# Antibody Fv design against a Kitasatospora STAS domain-containing protein

Target, the STAS domain-containing protein from Kitasatospora: MSTAHVTYGQRHGWTTVHLNGDLDTRAVSAVRERLLHLIWDGCRHLVVDLERLESCDPSGFAVLAAARRHMAARDGDLRLVLPPHRSAVRQGLTALGITKVFQVYESTAAAVVSHPHPSPTSRIAYQRGAAESTTPGAIPTQRR

Starting Fv, with heavy chain (HC) and light chain (LC) each numbered sequentially: VH: EVQLQQSGPELVKPGASVKMSCKASGYTFTGYSMHWVKQKPGQGLEWIGYIIIRDGDTKYNEKFKGKATLTSDKSSSTAYMELSSLTSEDSAVYYCARGMPFEYWGQGTLVTVSA VL: DIVMTQSPATLSVTPGDRVSLSCRASQSVSTSVHWYRQKSHESPRLLIKYANELESGIPSRFSGSGSGSDFTLSINSVEPEDVGVYYCQNSYGEQITFGSGTKLEIK

Modelled complex:
């Protein structure tokens, strides 16, 4: 499999980042820099989608955790979409404690419509209740 | 189309201050940071700092702390840089540039510090 | 601070030549290196981002390579409009530094 690479999207006022391939020592610096540059540009509503992630070692997990800390320092919201339910990479991430650290979802669609979860973990996206707009107070526009 | 229009040239005396502007159009101003870059005549590029437009946070190259002050006005989509306590070493063209990497640059503001 | 060292300082070429411009970082910067061209009396223009990604609108004769500390900008057939100064730029770890530039000129 190829070294992890990043693709970008926008959905319901969230920036979506899709990590594909292997997130290990070969890729972590590049992925880290791209995530930090989004935050650096003022991104405050970020979904990191791991659906197509093939592998992730502890250095990959550390990159994701660091991005969460940078978002939290700026009062931002980082949400994570887990790899497929039965995948080895999901089991490995769970063993590293990903559900203890992140608000986790089964799909990007669920991640962009949900209210905040009770900290620290949830693997089930919440259905939105009546009444509130989840229009992020942050960023509509992304890079070209 | 994205455009960054900078204010015109400045001729100033040593010890004075100057404030220049960078007006953005063609994109959502709050969606990107704004960076400033110095270029002395015939010389290379030197990064000054940035401002995150959304929340006003700034970061400066250590060399420019106390020299440059970055601000913005969201209502006019304009970023500003003020240079204080001017000396001849401050004579340069100053560019604004959007986001990282720098895909869009202003045309530059020439500052000439002369007694 | 991360120092970016460019070589050569000046490169004189004939149109159609294949050229390579070198940029070396004083420490590993992963792929957080970007390349710009500045023509006389103009603002810099982004050519390559993240070591090897061609910026939209830049001719395919331009390419970039490298990772870690050694980076190269290549032009596979130089054209007269390619005259200018080429800068590499590091953005690793929220530190932004430029190389001193390589001047490309036509003989």
């Amino acid at each position: 499999m190829s070294t992890a690479h990043v693709t970008y999207g926008q959905r319901h006022g969230w920036t979506t980042v899709h990590l594909n391939g292997d997130l290990d020592t070969r890729a972590v610096s590049a992925v880290r820099e791209r995530l930090l540059h989004l935050i650096w540009d003022g991104c405050r509503h970020l979904v990191v989608d791991l659906e197509r992630l093939e592998s992730c070692d502890p250095s990959g997990f550390a990159v994701l955790a660091a991005a969460r800390r940078h978002m939290a320092a700026r009062d931002g919201d980082l949400r994570l979409v887990l790899p497929p339910h039965r995948s080895a990479v999901r089991q490995g991430l769970t063993a590293l404690g990903i559900t203890k650290v992140f608000q986790v979802y089964e799909s990007t669609a669920a991640a962009v419509v949900s209210h905040p979860h009770p900290s620290p973990t949830s693997r089930i996206a919440y259905q939105r209740g009546a009444a509130e707009s989840t229009t992020p107070g942050a960023i509509p526009t992304q890079r070209r | 189309e994205v455009q960054l229009q900078q204010s015109g040239p400045e001729l100033v005396k040593p010890g004075a201050s100057v404030k220049m502007s960078c007006k953005a159009s063609g994109y959502t101003f709050t969606g990107y940071s704004m960076h400033w870059v110095k270029q002395k005549p015939g010389q290379g590029l030197e990064w000054i700092g940035y401002i995150i437009i959304r929340d006003g946070d700034t970061k400066y190259n250590e060399k420019f702390k106390g020299k440059a002050t970055l601000t913005s006005d969201k209502s006019s989509s304009t970023a500003y840089m003020e240079l204080s306590s001017l000396t001849s070493e401050d004579s340069a063209v100053y560019y604004c540039a959007r986001g990282m990497p720098f895909e869009y640059w202003g045309q530059g503001t020439l500052v000439t510090v002369s007694a | 601070d991360i120092v970016m060292t460019q070589s050569p300082a000046t490169l004189s070429v004939t149109p159609g030549d294949r050229v390579s411009l070198s940029c070396r970082a004083s420490q590993s910067v992963s792929t957080s290196v970007h390349w710009y061209r500045q023509k006389s009396h103009e603002s810099p223009r982004l050519l390559i981002k993240y070591a090897n990604e061609l910026e939209s609108g830049i001719p395919s004769r331009f390419s970039g390579s490298g990772s870690g500390s050694d980076f190269t900008l290549s032009i596979n057939s130089v054209e007269p409009e390619d005259v200018g100064v080429y800068y590499c730029q590091n953005s690793y770890g929220e530190q932004i530094t430029f190389g001193s530039g390589t001047k490309l000129e036509i003989k």

All structures and binding outcomes here are computed predictions, and none has been tested experimentally.

## Trial 1: LC G93P

The LC G93P variant is predicted to bind about as well as the starting design, which remains the current lead. In CDR-L3, G93 makes a backbone hydrogen bond to target E33. Proline loses it and only brushes target W40. The Fv settles differently, and new hydrogen bonds from HC H35 to target D41 and from HC Y50 to the target W40 backbone may offset this and other losses.

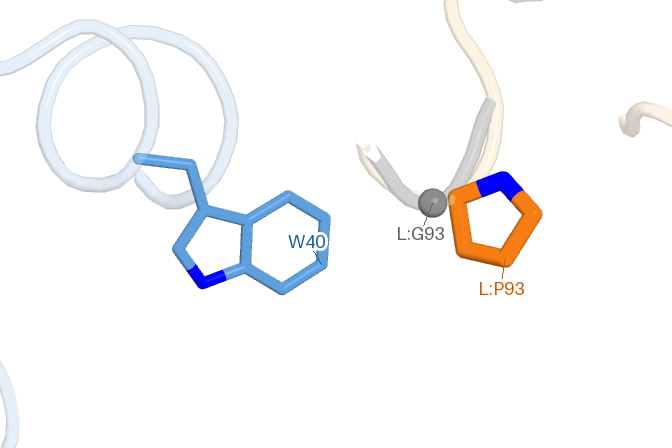
LC G93P near target W40, with the old binder laid onto the new pose, the old side chain in gray, the new one in orange and target residues in blue. Only one of the repeated predictions is pictured each time, with dashes for its possible hydrogen bonds; some don't hold up in repeat predictions, and the text doesn't count them.

## Trial 2: HC R54H, D57N and G99W

The binder with HC R54H, D57N and G99W underperforms the current lead in the prediction and is dropped. In CDR-H2, R54 hydrogen-bonds to the target G42 backbone and lies against target R44 and I139. The shorter histidine keeps only R44, while position 57 has no stable contact either way. In CDR-H3, W99 adds packing against target H37, W40 and D41, but neighboring HC M100 leaves W40, so the added bulk may displace an existing contact.

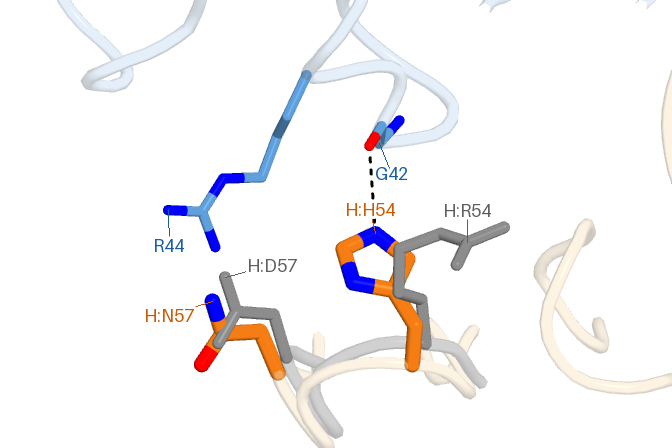
HC R54H and D57N with target G42 and R44, the old binder laid onto the new pose.

## Trial 3: HC R54L and D57E

The predicted annotation for HC R54L with D57E is strongly affinity-reducing, and the current lead stands. Leucine cannot reproduce arginine's side-chain hydrogen bonding and only grazes target G42 and R44. E57, like D57, finds no steady partner. The Fv moves, and HC M100 again loses target W40. Removing R54 is the likelier cause, though neither edit is tested alone.

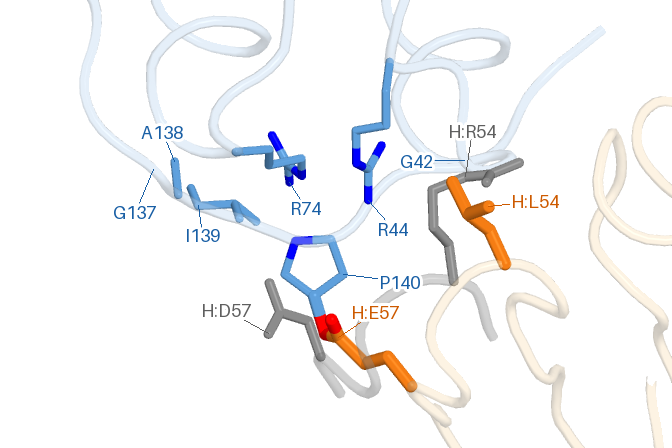
HC R54L and D57E with target G42, R44, I139 and nearby residues.

## Trial 4: HC G31R and LC Y50L

If we introduce HC G31R and LC Y50L, the model predicts much looser binding, so neither is kept. In CDR-L2, Y50 rests against target R34 and H37 and hydrogen-bonds to H37, a job that leucine's nonpolar side chain cannot fully take over. In CDR-H1, G31 sits near target D41, I139 and T141, where arginine may not fit. The variant has no reliable placement, so both explanations are tentative.

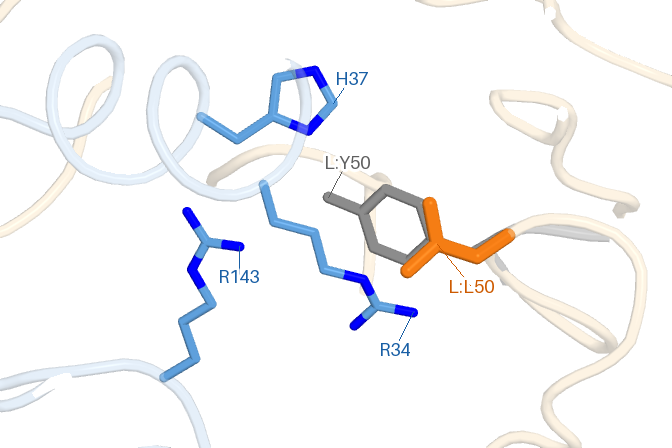
LC Y50L with target R34, H37 and R143, the variant laid onto the earlier design's pose.

## Trial 5: HC R54N, LC S30F and LC E94G

The variant with HC R54N, LC S30F and LC E94G is predicted to bind far worse and is discarded. It cannot be positioned with confidence. Asparagine may be too short for R54's bond to target G42, glycine removes E94's packing against target W40, and phenylalanine adds bulk in CDR-L1 beside target S29. Every replacement of R54 so far accompanies a loss, but always alongside other edits.

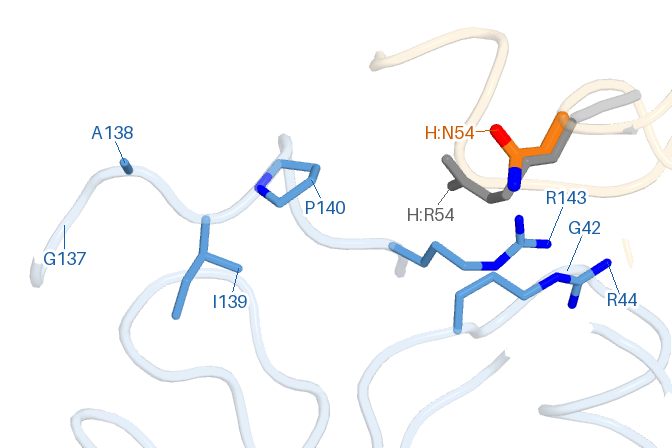
HC R54N with target G42, R44, I139 and nearby residues.

## Trial 6: HC S33Q and LC S32G

The binder with HC S33Q and LC S32G falls far below the current lead in the prediction and is set aside. HC S33 hydrogen-bonds to target D41 through both backbone and side chain, whereas LC S32 is only marginally in contact with target E33. No dependable pose emerges. A plausible reading is that the longer glutamine disrupts close-range bonding to D41.

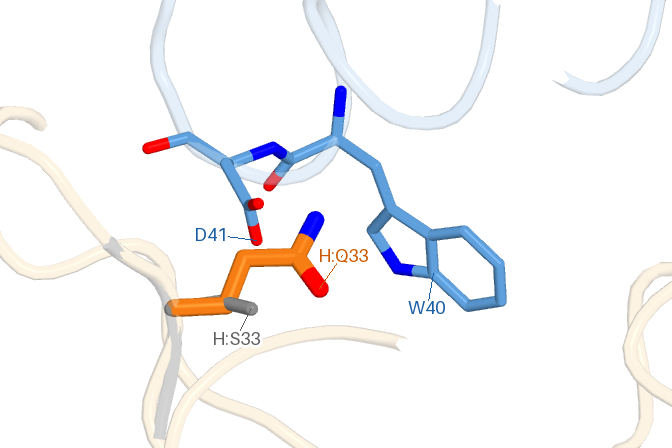
HC S33Q with target W40 and D41, the variant laid onto the earlier design's pose.

## Trial 7: HC I52T, LC T31S and LC S91N

The predicted annotation for HC I52T, LC T31S and LC S91N is affinity-enhancing, and this variant becomes the current lead. In CDR-H2, I52 only skims the target around W40 and G42. Threonine keeps the branched shape but adds a hydroxyl, and it hydrogen-bonds to the W40 backbone. In CDR-L3, N91 replaces serine's faint contacts with packing and a backbone hydrogen bond to target H37. S31 gives up a slight touch on target A30. The new polar contacts probably help, though the pose also adjusts and no edit is isolated.

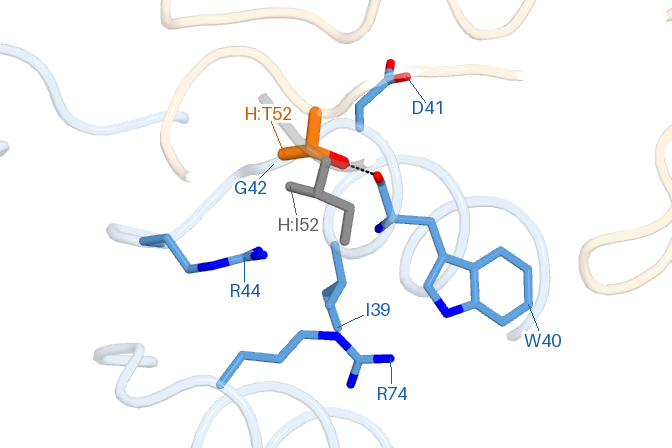
HC I52T with target I39, W40, D41, G42, R44 and R74.

## Trial 8: HC Y50L and LC G93V

Introducing HC Y50L and LC G93V gives looser predicted binding, and the current lead is retained. L50 in CDR-H2 sits more firmly against target W40 than the tyrosine does, but V93 loses glycine's backbone bond to target E33. As the Fv repositions, HC S33, T52 and R54 lose bonds to the backbone of target D41, W40 and G42, respectively. These losses may outweigh the gains, which include a bond from HC H35 to D41.

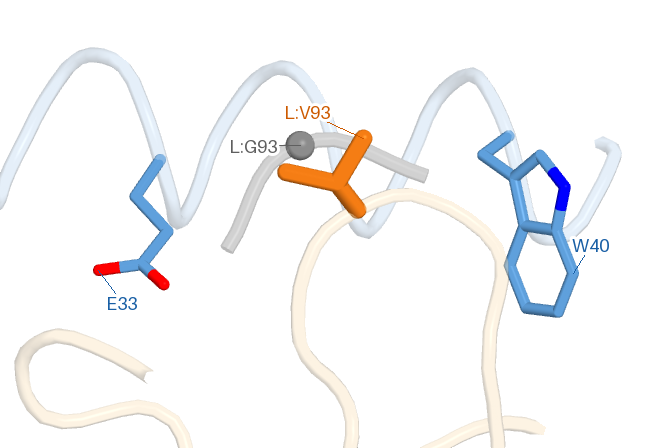
LC G93V with target E33 and W40.

## Trial 9: LC S30Y, Y92M and G93R

The LC S30Y, Y92M and G93R variant is predicted to bind far worse and is not carried forward. In the current lead, S30 hydrogen-bonds to target S29, Y92 lies against target E33, and G93 bonds to E33 through its backbone. Enlarging the small residues while removing the ring at 92 may spoil the fit along this helix, but the model offers no trustworthy pose to check.

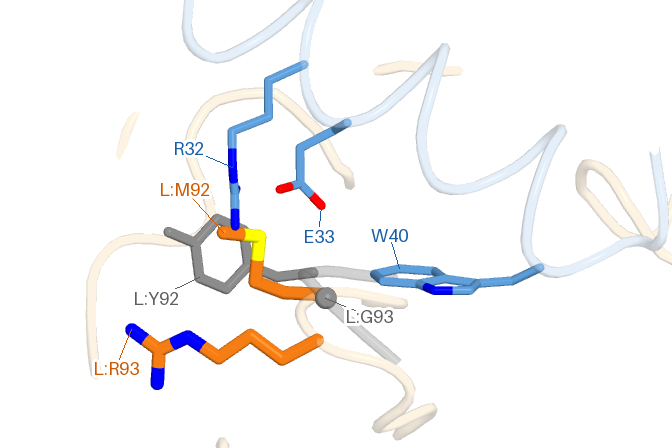
LC Y92M and G93R with target R32, E33 and W40, the variant laid onto the earlier design's pose.

## Trial 10: HC Y32H and G99S

The binder with HC Y32H and G99S is predicted to trail the current lead by a wide margin and is dropped. Position 32 in CDR-H1 stays in light contact with target D41. S99 gains a hydrogen bond to D41, but the Fv moves and HC S33 loses its backbone-to-backbone bond with that residue. As with G99W, a side chain at 99 may disturb its neighbors more than it contributes.

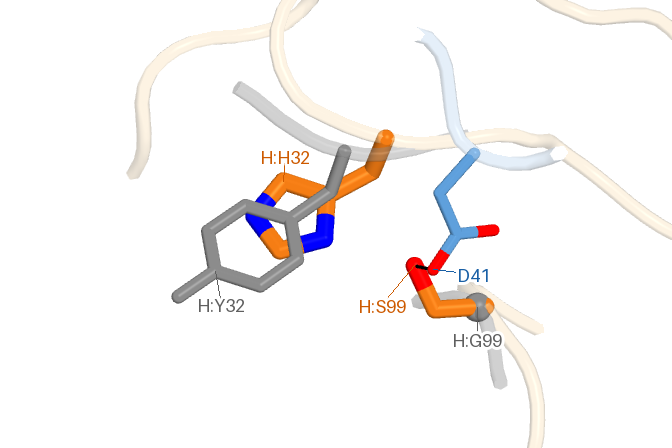
HC Y32H and G99S with target D41.

## Trial 11: HC Y32N and P101L

HC Y32N with P101L is annotated as affinity-enhancing in the prediction, and the variant becomes the current lead. The direct contacts explain little: N32 grazes target D41 as tyrosine does, and position 101 in CDR-H3 has no steady contact before or after. With a shift in pose, however, LC N91 gains a side-chain hydrogen bond to target H37. The benefit may be indirect, perhaps through a change in how the loops sit.

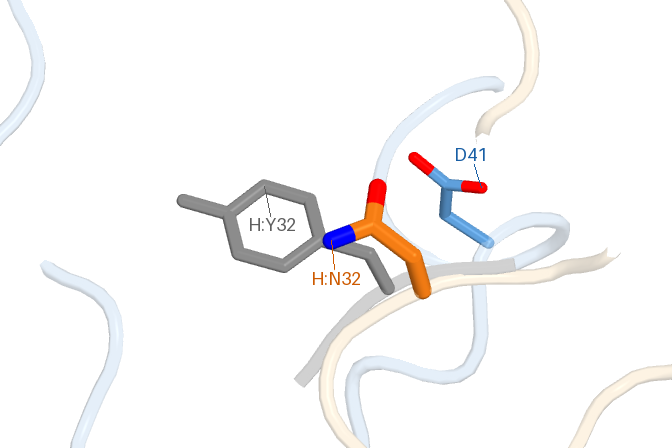
HC Y32N with target D41.

## Trial 12: HC N32Y, LC S30E and LC N91D

If we introduce HC N32Y, LC S30E and LC N91D, predicted binding is much looser, and the current lead stays. The Fv docks differently altogether. D91 loses asparagine's packing and hydrogen bonds with target H37 and ends up near target H70. E30 leaves target S29 for a salt bridge with target R69, and Y32 moves from target D41 to H37. The added negative charges may disfavor the original arrangement near acidic target E33, although the restored tyrosine could also contribute.

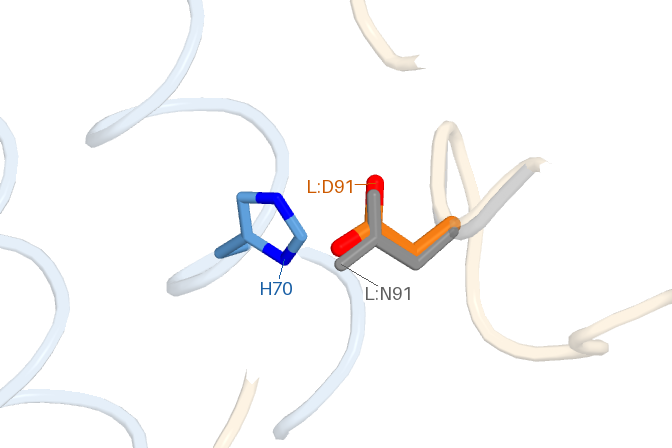
LC N91D with target H70, the old binder laid onto the new pose.

## Trial 13: HC S33D, HC Y50W and LC S31N

The variant with HC S33D, HC Y50W and LC S31N is predicted to bind far worse and is discarded. Its placement is too uncertain to read. Aspartate puts a negative charge where S33 hydrogen-bonds to the acidic target D41, so repulsion is plausible. W50 may also crowd target W40, while N31 alters only a faint contact with target A30 and E33. As with S33Q, the loss is consistent with position 33 needing a small, neutral side chain.

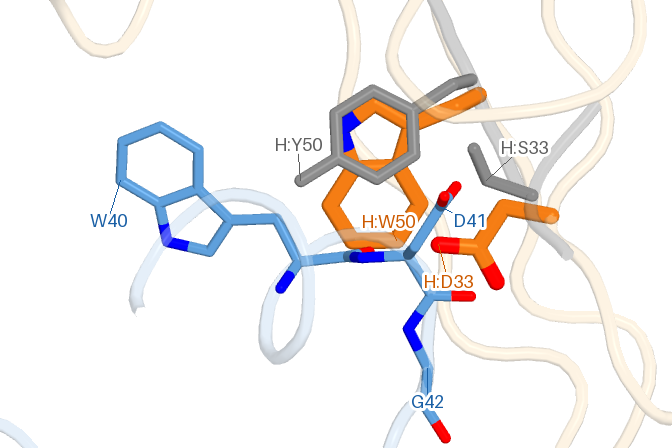
HC S33D and Y50W with target W40, D41 and G42, the variant laid onto the earlier design's pose.

## Trial 14: HC N32I, LC S30F and LC G93L

The binder with HC N32I, LC S30F and LC G93L underperforms the current lead in the prediction and is not kept. I32 and F30 turn light touches into packing against target D41 and S29, respectively, while L93 stays at the edge of target W40. HC S33 loses a backbone hydrogen bond to D41. Greasy side chains against these polar residues seem poor compensation for that bond.

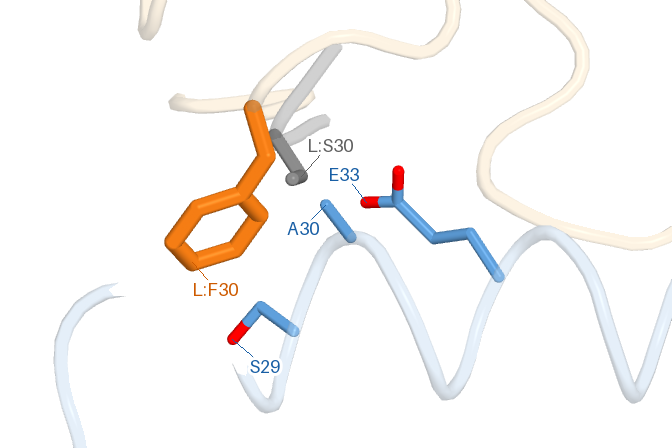
LC S30F with target S29, A30 and E33.

## Trial 15: LC E94L

The predicted annotation for LC E94L is affinity-enhancing, and this variant becomes the current lead. E94 in CDR-L3 lies against target W40. Leucine keeps that contact and also reaches target L36, so the gain probably comes from replacing a charge with a nonpolar side chain on a hydrophobic patch. Elsewhere, HC Y50 closes onto W40 and LC Y92 gains a hydrogen bond to target R32. The improvement holds even though HC R54 now sits near the like charge of target R44.

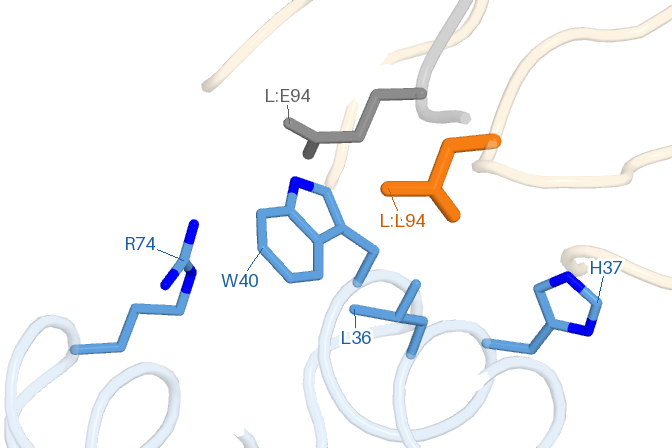
LC E94L with target L36, H37, W40 and R74.

## Trial 16: LC Y92G

Introducing LC Y92G gives much looser predicted binding, so the tyrosine stays. Y92 hydrogen-bonds to target R32 and rests against target E33, whereas glycine keeps only a trace of the E33 contact. The Fv also moves: LC N91 loses its packing with target H37, LC S30 its bond to the target A30 backbone, and HC S33 its backbone-to-backbone bond with target D41. The tyrosine therefore appears to steady the wider interface.

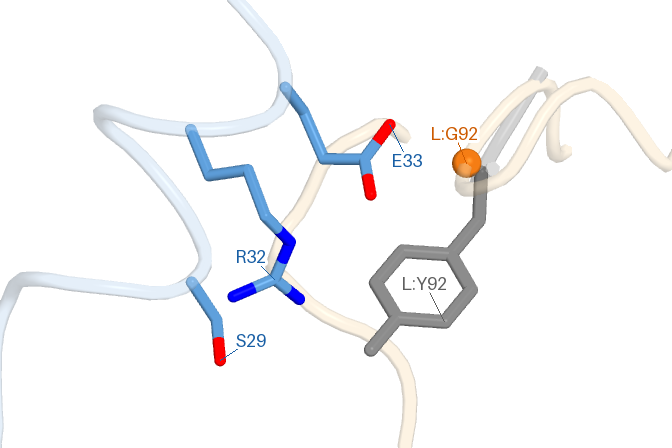
LC Y92G with target S29, R32 and E33.

## The final design

The best design is the trial 15 variant, carrying HC Y32N, I52T and P101L with LC T31S, S91N and E94L. It is predicted to bind far better than the start, with a confidently modelled interface.

Final sequence: VH: EVQLQQSGPELVKPGASVKMSCKASGYTFTGNSMHWVKQKPGQGLEWIGYITIRDGDTKYNEKFKGKATLTSDKSSSTAYMELSSLTSEDSAVYYCARGMLFEYWGQGTLVTVSA VL: DIVMTQSPATLSVTPGDRVSLSCRASQSVSSSVHWYRQKSHESPRLLIKYANELESGIPSRFSGSGSGSDFTLSINSVEPEDVGVYYCQNNYGLQITFGSGTKLEIK

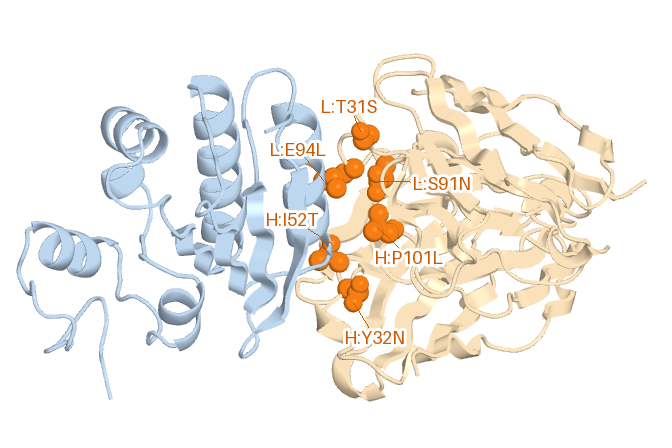
The whole final complex, with the target in pale blue, the binder in pale orange and side chains that differ from the start as orange spheres.

## What this target wants from a binder

The predictions favor a binder that covers the target helix from S29 to D41 and reaches the following loop at G42 and R44.

At the loop end, they favor small polar residues: serine at HC 33 for target D41 and threonine at HC 52 for the target W40 backbone, with asparagine at HC 32 alongside. HC R54 bonds to the target G42 backbone, and HC D55 forms a salt bridge with target R44.

In the middle, target L36 and W40 suit nonpolar contact, with LC L94 on both and HC Y50 and M100 on W40. Target H37 suits neutral side chains that both pack and hydrogen-bond, as LC Y50 and N91 do. Further along, LC Y92 engages target R32 and E33, and LC E53 pairs with target R34. The clearest evidence is for leucine at LC 94 and tyrosine at LC 92, since each is tested by a single edit.

The predictions disfavor stripping the side chain from LC 92. Less certainly, because the edits come in groups, they disfavor replacing HC R54, enlarging HC S33, HC G99 or LC S30, and placing acids at HC 33 or LC 91. LC 93 tolerates proline, but variants with valine, leucine or arginine there all fare worse. Extra contacts do not pay off in these models when they come at the cost of HC S33's hydrogen bonds to target D41.